# Fitting a nanobody to an acidic, partly nonpolar surface of CutA

Burying a carboxylate costs energy unless something replaces the water around it, while burying a nonpolar side chain pays best when the shapes match. This site on CutA, a divalent-cation tolerance protein from Euryarchaeota, poses both problems: glutamates lie among isoleucines, prolines and tyrosines, spread over helices, strands and loops.

Target sequence: MEKPTLVYTTFPNFETAKSIVGYLLEKKMIACANLREHEAHYFNDGDVSINTEIGAFLKTTENRWISLKDMINEIHPLETPAILKINIDDSNDEFKNWILNIIK

Starting nanobody: EVQLVESGGGVVQPGGSLRLSCAASGFTFSKYAMSWVRQAPGKGPEWVSSISKKKDLGYYADSVKGRFTISRDNSKNTLYLQMNSLRPEDTALYYCARESGHHGYNYLKSSQGTLVTVSS

Every structure and binding change described here is a computational prediction, with no measurement behind it. Residues are numbered sequentially along each chain, without an antibody numbering scheme. Each round mutates the parent sequence, meaning the best design so far.

## The binder's CDR2 region and its neighbors

Round 1 makes D56L, replacing an aspartate with no persistent target contact. The predicted effect on binding is neutral, and the parent sequence stays. Leucine finds no stable partner either, which probably explains why charge matters little here.

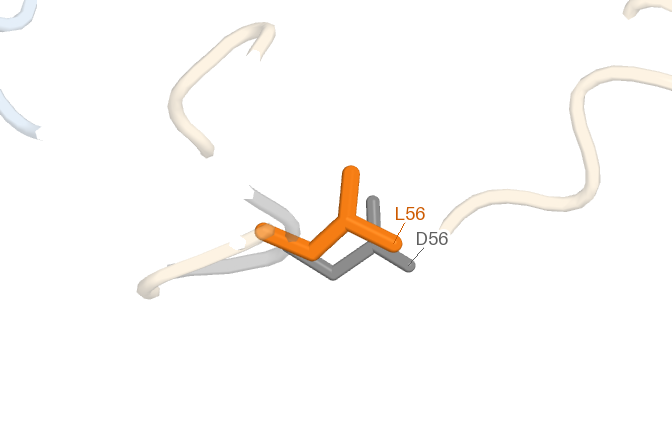
D56L, with the old side chain gray and the new one orange; target residues, blue in close-ups, are too distant to appear here. The close-ups each come from a single predicted structure, whose polar contacts are dashed; the text follows the consensus of the predictions, so the two can differ.

Round 2 makes L57P, where the leucine rests against target Ile75. The parent sequence is expected to remain the better binder. The variant has no reliably modelled position on the target. Proline shortens the nonpolar reach and restricts the backbone, and either could be responsible.

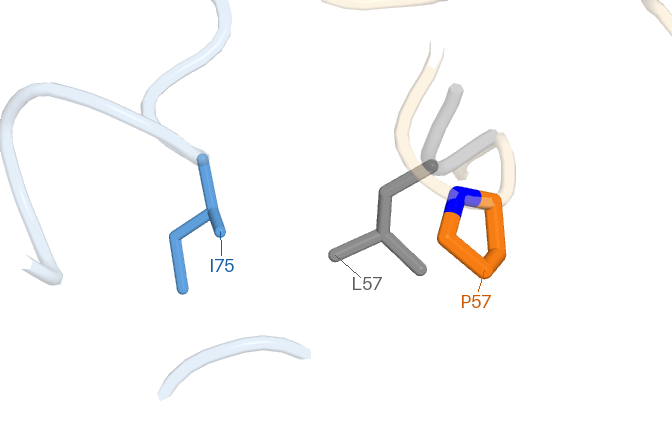
L57P laid onto the parent sequence's pose, beside target Ile75.

In round 3, S50F/E99H replaces a serine that grazes target Pro77 and a glutamate lying against target Leu78. Introducing the pair is predicted to lower binding. The resulting geometry is uncertain; two new rings may crowd this target loop, but their effects cannot be separated.

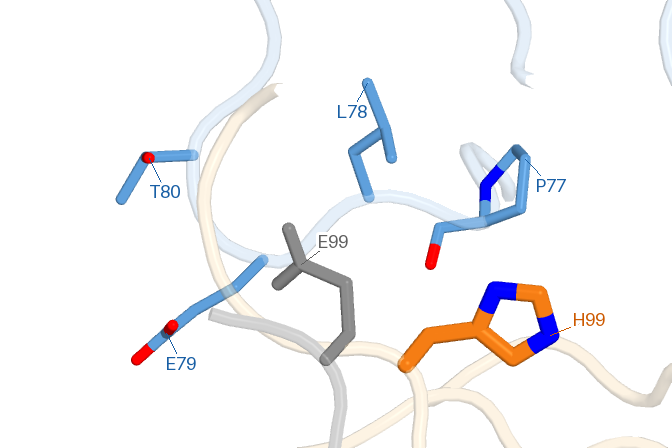
E99H beside target Pro77, Leu78, Glu79 and Thr80.

Round 4 tests K53N/H102N. Binder Lys53 hydrogen-bonds to the backbone of target Glu79, and binder His102 leans on target Thr80. The prediction for binding is unfavorable. No dependable complex emerges, although asparagine may simply be too short to replace the lysine's bond.

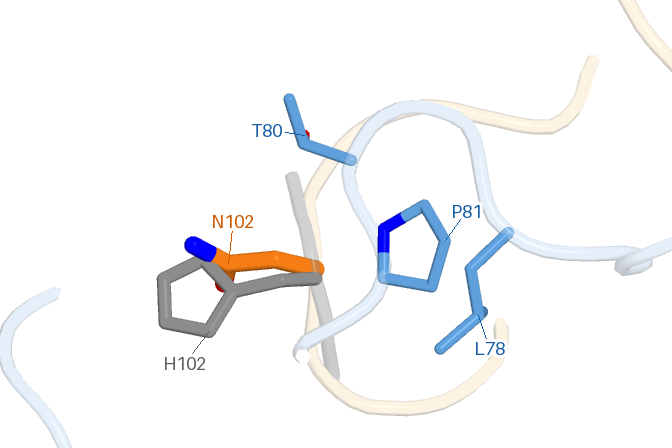
H102N near target Leu78, Thr80 and Pro81.

## CDR3 along the target's loop and strands

Round 5 makes K55R/G101Y. Binder Lys55 has no regular partner, whereas the backbone of binder Gly101 hydrogen-bonds to target Glu79 and Thr80. Placed in the parent sequence, the pair shifts computed binding unfavorably. The new contacts are unresolved, but such a close backbone approach plausibly leaves little room for tyrosine.

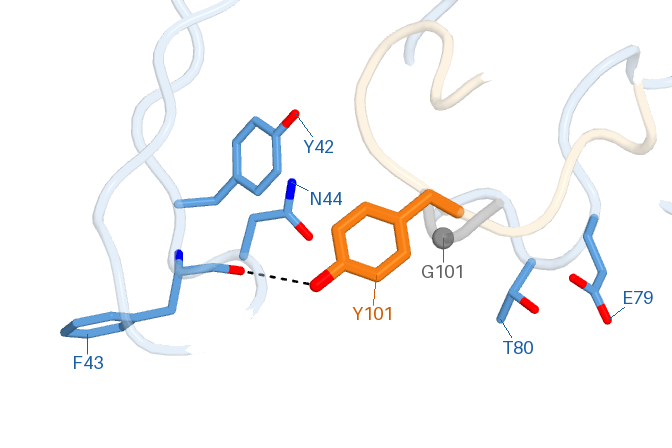
G101Y among target Tyr42, Phe43, Asn44, Glu79 and Thr80.

Round 6, G101P/G104A, changes that same glycine and another that lightly brushes target Pro12, Asn51, Glu53 and Leu78. Next to the parent sequence, this variant is predicted to bind far worse. It cannot be placed with confidence. Proline lacks a backbone NH to donate, and both mutations restrict the loop's conformations, possibly excluding the one that fits.

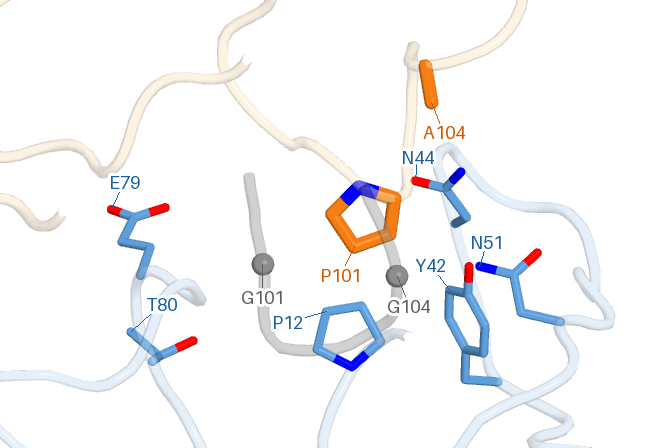
G101P/G104A laid onto the parent sequence's pose, with target Pro12, Tyr42, Asn44, Asn51, Glu79 and Thr80.

Round 7 tests H103L/G104T. Beside the lightly contacting Gly104, binder His103 lies against target Ala40, Tyr42 and Glu53 and hydrogen-bonds to that glutamate. The computed verdict on binding is strongly unfavorable. Without a trustworthy structure, two explanations remain plausible: leucine cannot satisfy the carboxylate, and branched threonine may not fit where glycine does.

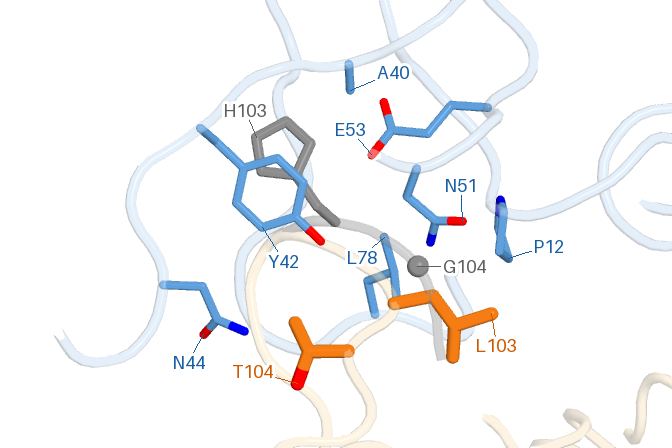
H103L/G104T with nearby target residues, including Ala40, Tyr42, Glu53 and Leu78.

Round 8, L57D/E99F, replaces the side chains touching target Ile75 and Leu78, respectively. The parent sequence is expected to bind better than this variant. How the variant would sit is unclear, but aspartate is a poor partner for isoleucine, and phenylalanine may be too bulky.

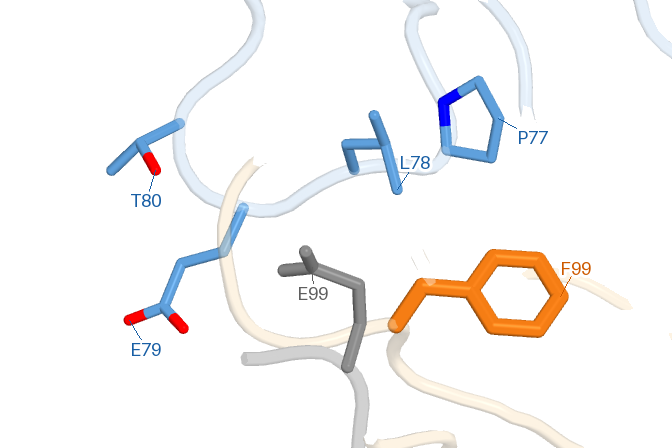
E99F beside target Pro77, Leu78, Glu79 and Thr80.

Round 9 makes K55E/Y105F, changing the unpartnered lysine and a tyrosine that contacts target Pro12 and Pro77. Introducing both is predicted to leave binding about the same, so neither is kept. Phenylalanine retains both proline contacts, suggesting that the hydroxyl is dispensable. Binder Trp47 gains contact with target Thr16, while binder Glu99 loses target Leu78.

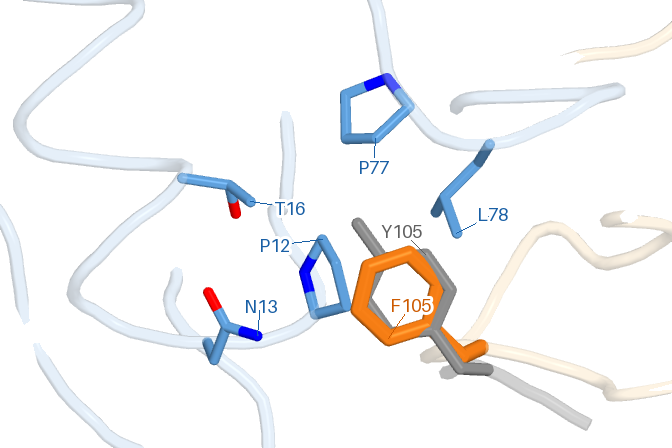
Y105F among target Pro12, Asn13, Thr16, Pro77 and Leu78.

Round 10, G101R/Y105F, repeats the tyrosine mutation and replaces the glycine bonded to target Glu79 and Thr80. The modelled effect on binding is unfavorable, and no convincing arrangement results. Since Y105F is tolerated in round 9, suspicion falls on arginine, consistent with a need for glycine at binder position 101.

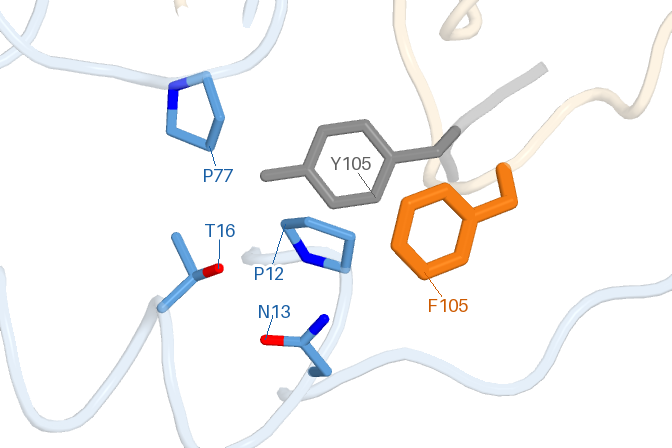
Y105F near target Pro12, Asn13, Thr16 and Pro77.

## CDR1 at the rim

Round 11 applies K31D to the parent sequence, still the starting nanobody. This lysine has no lasting target contact. The mutation shifts predicted binding very favorably and is carried forward.

Aspartate has no lasting contact either. Elsewhere, binder Lys54 gains a backbone-to-backbone hydrogen bond with target Glu74, and binder Leu57 and Asp62 meet target Tyr23 and Glu15, respectively. Binder His103 loses target Ala40. The binder may settle differently, but local contacts do not explain the gain, and adding negative charge is no obvious way to attract an acidic site.

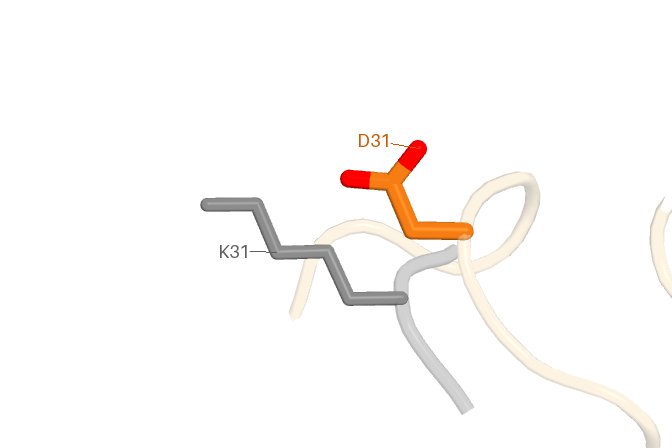
K31D, with no target residue near enough to draw.

## The flanks of the CDR3 tip

Round 12 tests Y105H/N106H. In the new parent sequence, binder Tyr105 rests on target Asn51, and binder Asn106 hydrogen-bonds to target Asn44. The variant is predicted to bind better and becomes the parent sequence.

Binder His105 keeps the Asn51 contact and hydrogen-bonds to the backbone of target Thr52. Binder His106 both lies against and hydrogen-bonds to target Tyr42. Compact rings with polar nitrogens seem to suit these strands, although neither mutation can be credited alone.

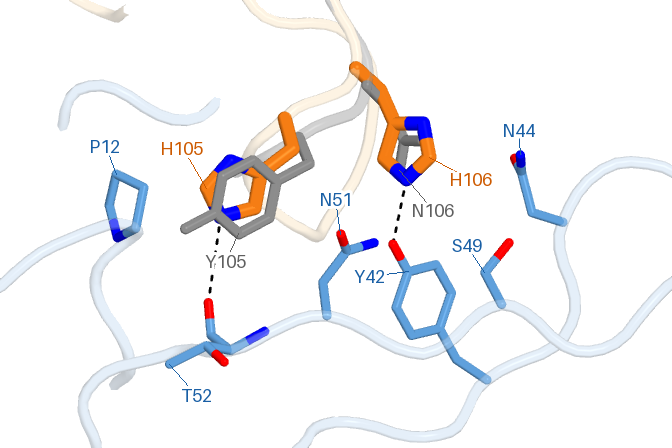
Y105H/N106H with nearby target residues, including Tyr42, Asn44, Asn51 and Thr52.

Round 13 makes S100K/H102A. Binder Ser100 skims target Glu79, while binder His102 contacts target Thr80 and hydrogen-bonds to its backbone and side chain. The computed verdict on binding is favorable, and both mutations join the parent sequence.

Alanine still touches Thr80, and lysine just reaches target Asp45 and Glu79. Binder Arg98 gains a salt bridge to Glu79, while binder Gly101 gives up a hydrogen bond to Thr80. Better charge complementarity may outweigh the lost bonds, but the mutations are not tested separately.

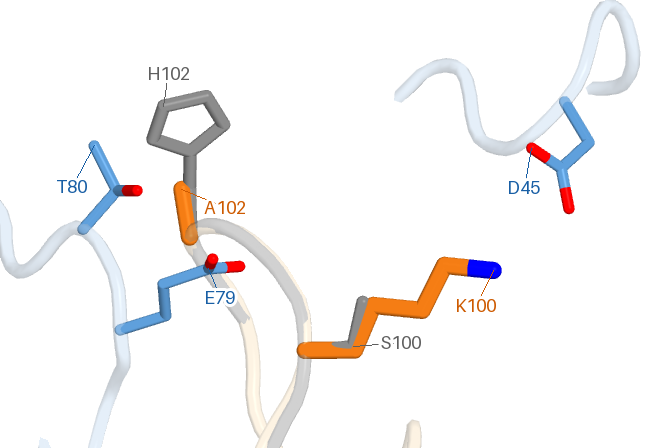
S100K/H102A beside target Asp45, Glu79 and Thr80.

## Around the target's helices and adjoining loops

Round 14, S52G, removes a side chain nestled against target Ile75. The parent sequence is expected to remain the stronger binder. Glycine only grazes target Glu74, Ile75 and His76. Binder Lys53 gains a backbone hydrogen bond with Glu74, but binder Arg98 loses its salt bridge and binder Asp62 its backbone bond to target Glu15. Serine may help seat the loop.

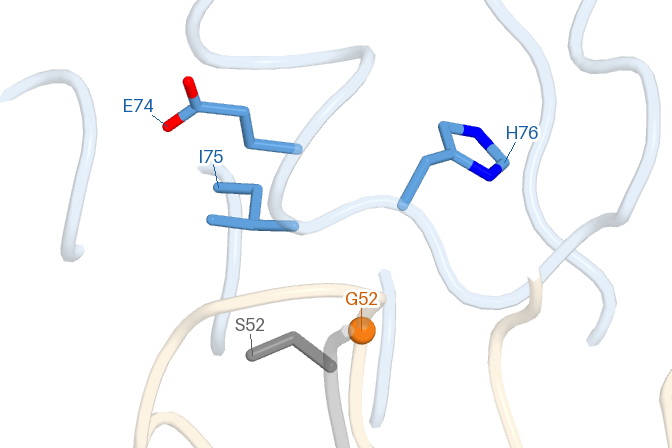
S52G beside target Glu74, Ile75 and His76.

Round 15, S52R/G104Y, changes that serine and the glycine now skirting target Pro12, Tyr42, Asn51, Glu53 and Leu78. Introducing the pair is predicted to lower binding sharply. No reliable complex is obtained; large side chains in closely surrounded positions probably obstruct the approach.

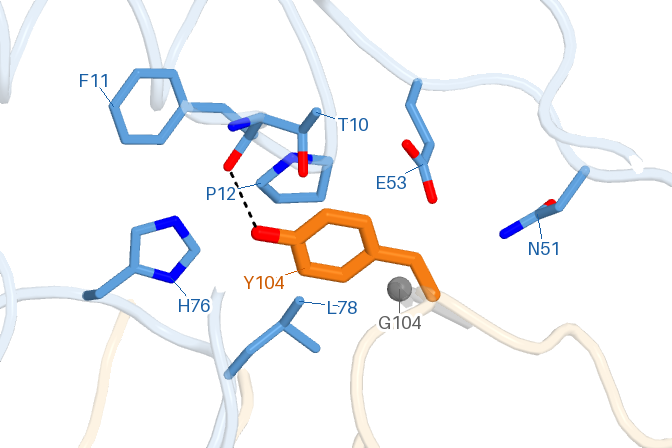
G104Y among target residues including Pro12, Asn51, Glu53, His76 and Leu78.

Round 16 tests S50D/Y59H. Binder Ser50 brushes target Pro77, while binder Tyr59 covers target Thr16, Ser19 and Ile20 and hydrogen-bonds to the backbone of target Ile75. The prediction for binding is unfavorable.

Aspartate hydrogen-bonds to Thr16, and histidine keeps the helix contacts but bonds to Ser19 instead of Ile75. Binder His105 gains contact with target Pro12, and binder Asp62 loses its bond to target Glu15. The new bonds may not repay the cost of burying a carboxylate or losing tyrosine's reach.

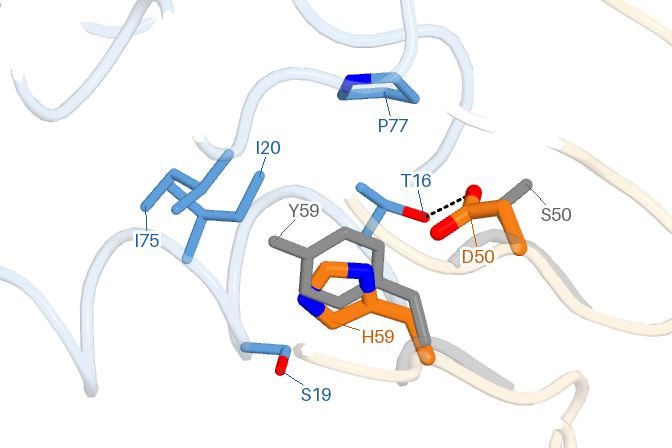
S50D/Y59H with target Thr16, Ser19, Ile20, Ile75 and Pro77.

Round 17 makes S50A, at the same serine beside target Pro77. The mutation leaves modelled binding about where it was and is not kept. Alanine touches the proline just as lightly, suggesting that the hydroxyl contributes little, although binder Gly101 loses its backbone-to-backbone bond with target Glu79.

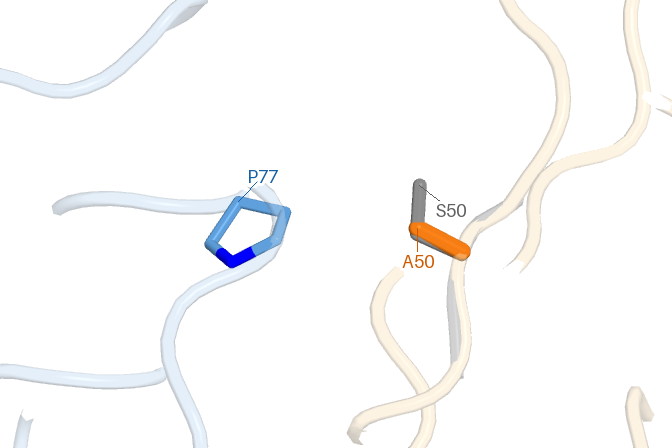
S50A beside target Pro77.

## The interface as a whole

The best design in the series carries K31D/S100K/H102A/Y105H/N106H and is predicted to bind far better than the start. Its interface is modelled with confidence. In this model, binder His105 hydrogen-bonds to the backbone of target Pro12 rather than Thr52, so its exact partner deserves caution.

Final sequence: EVQLVESGGGVVQPGGSLRLSCAASGFTFSDYAMSWVRQAPGKGPEWVSSISKKKDLGYYADSVKGRFTISRDNSKNTLYLQMNSLRPEDTALYYCAREKGAHGHHYLKSSQGTLVTVSS

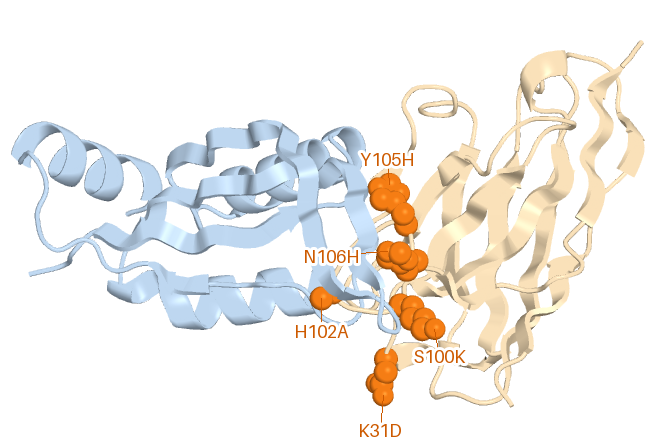
The whole final complex, with the target pale blue, the binder pale orange and side chains that differ from the start as orange spheres.

Against the target's helices, the predictions favor nonpolar Leu57, the long aromatic Tyr59 and small Ser52 on the binder, all gathered around target Ile75. Against the strands, they favor rings that can hydrogen-bond: binder His103, His105 and His106. Near target Glu79 and Thr80, they favor the backbone of binder Gly101, flanked by positive Arg98 and Lys100 and small Ala102. Aspartate is preferred to lysine at binder position 31, for reasons that remain unclear.

Binder positions 55 and 56 appear tolerant, and position 50 accepts serine or alanine. The predictions argue against removing the side chain of binder Ser52 or putting proline at 57. On the less direct evidence of paired mutations, they also discourage replacing binder Gly101, His103 or Gly104, placing rings at 50 or 99, and pressing carboxylates against the target's nonpolar Ile75 and Pro77.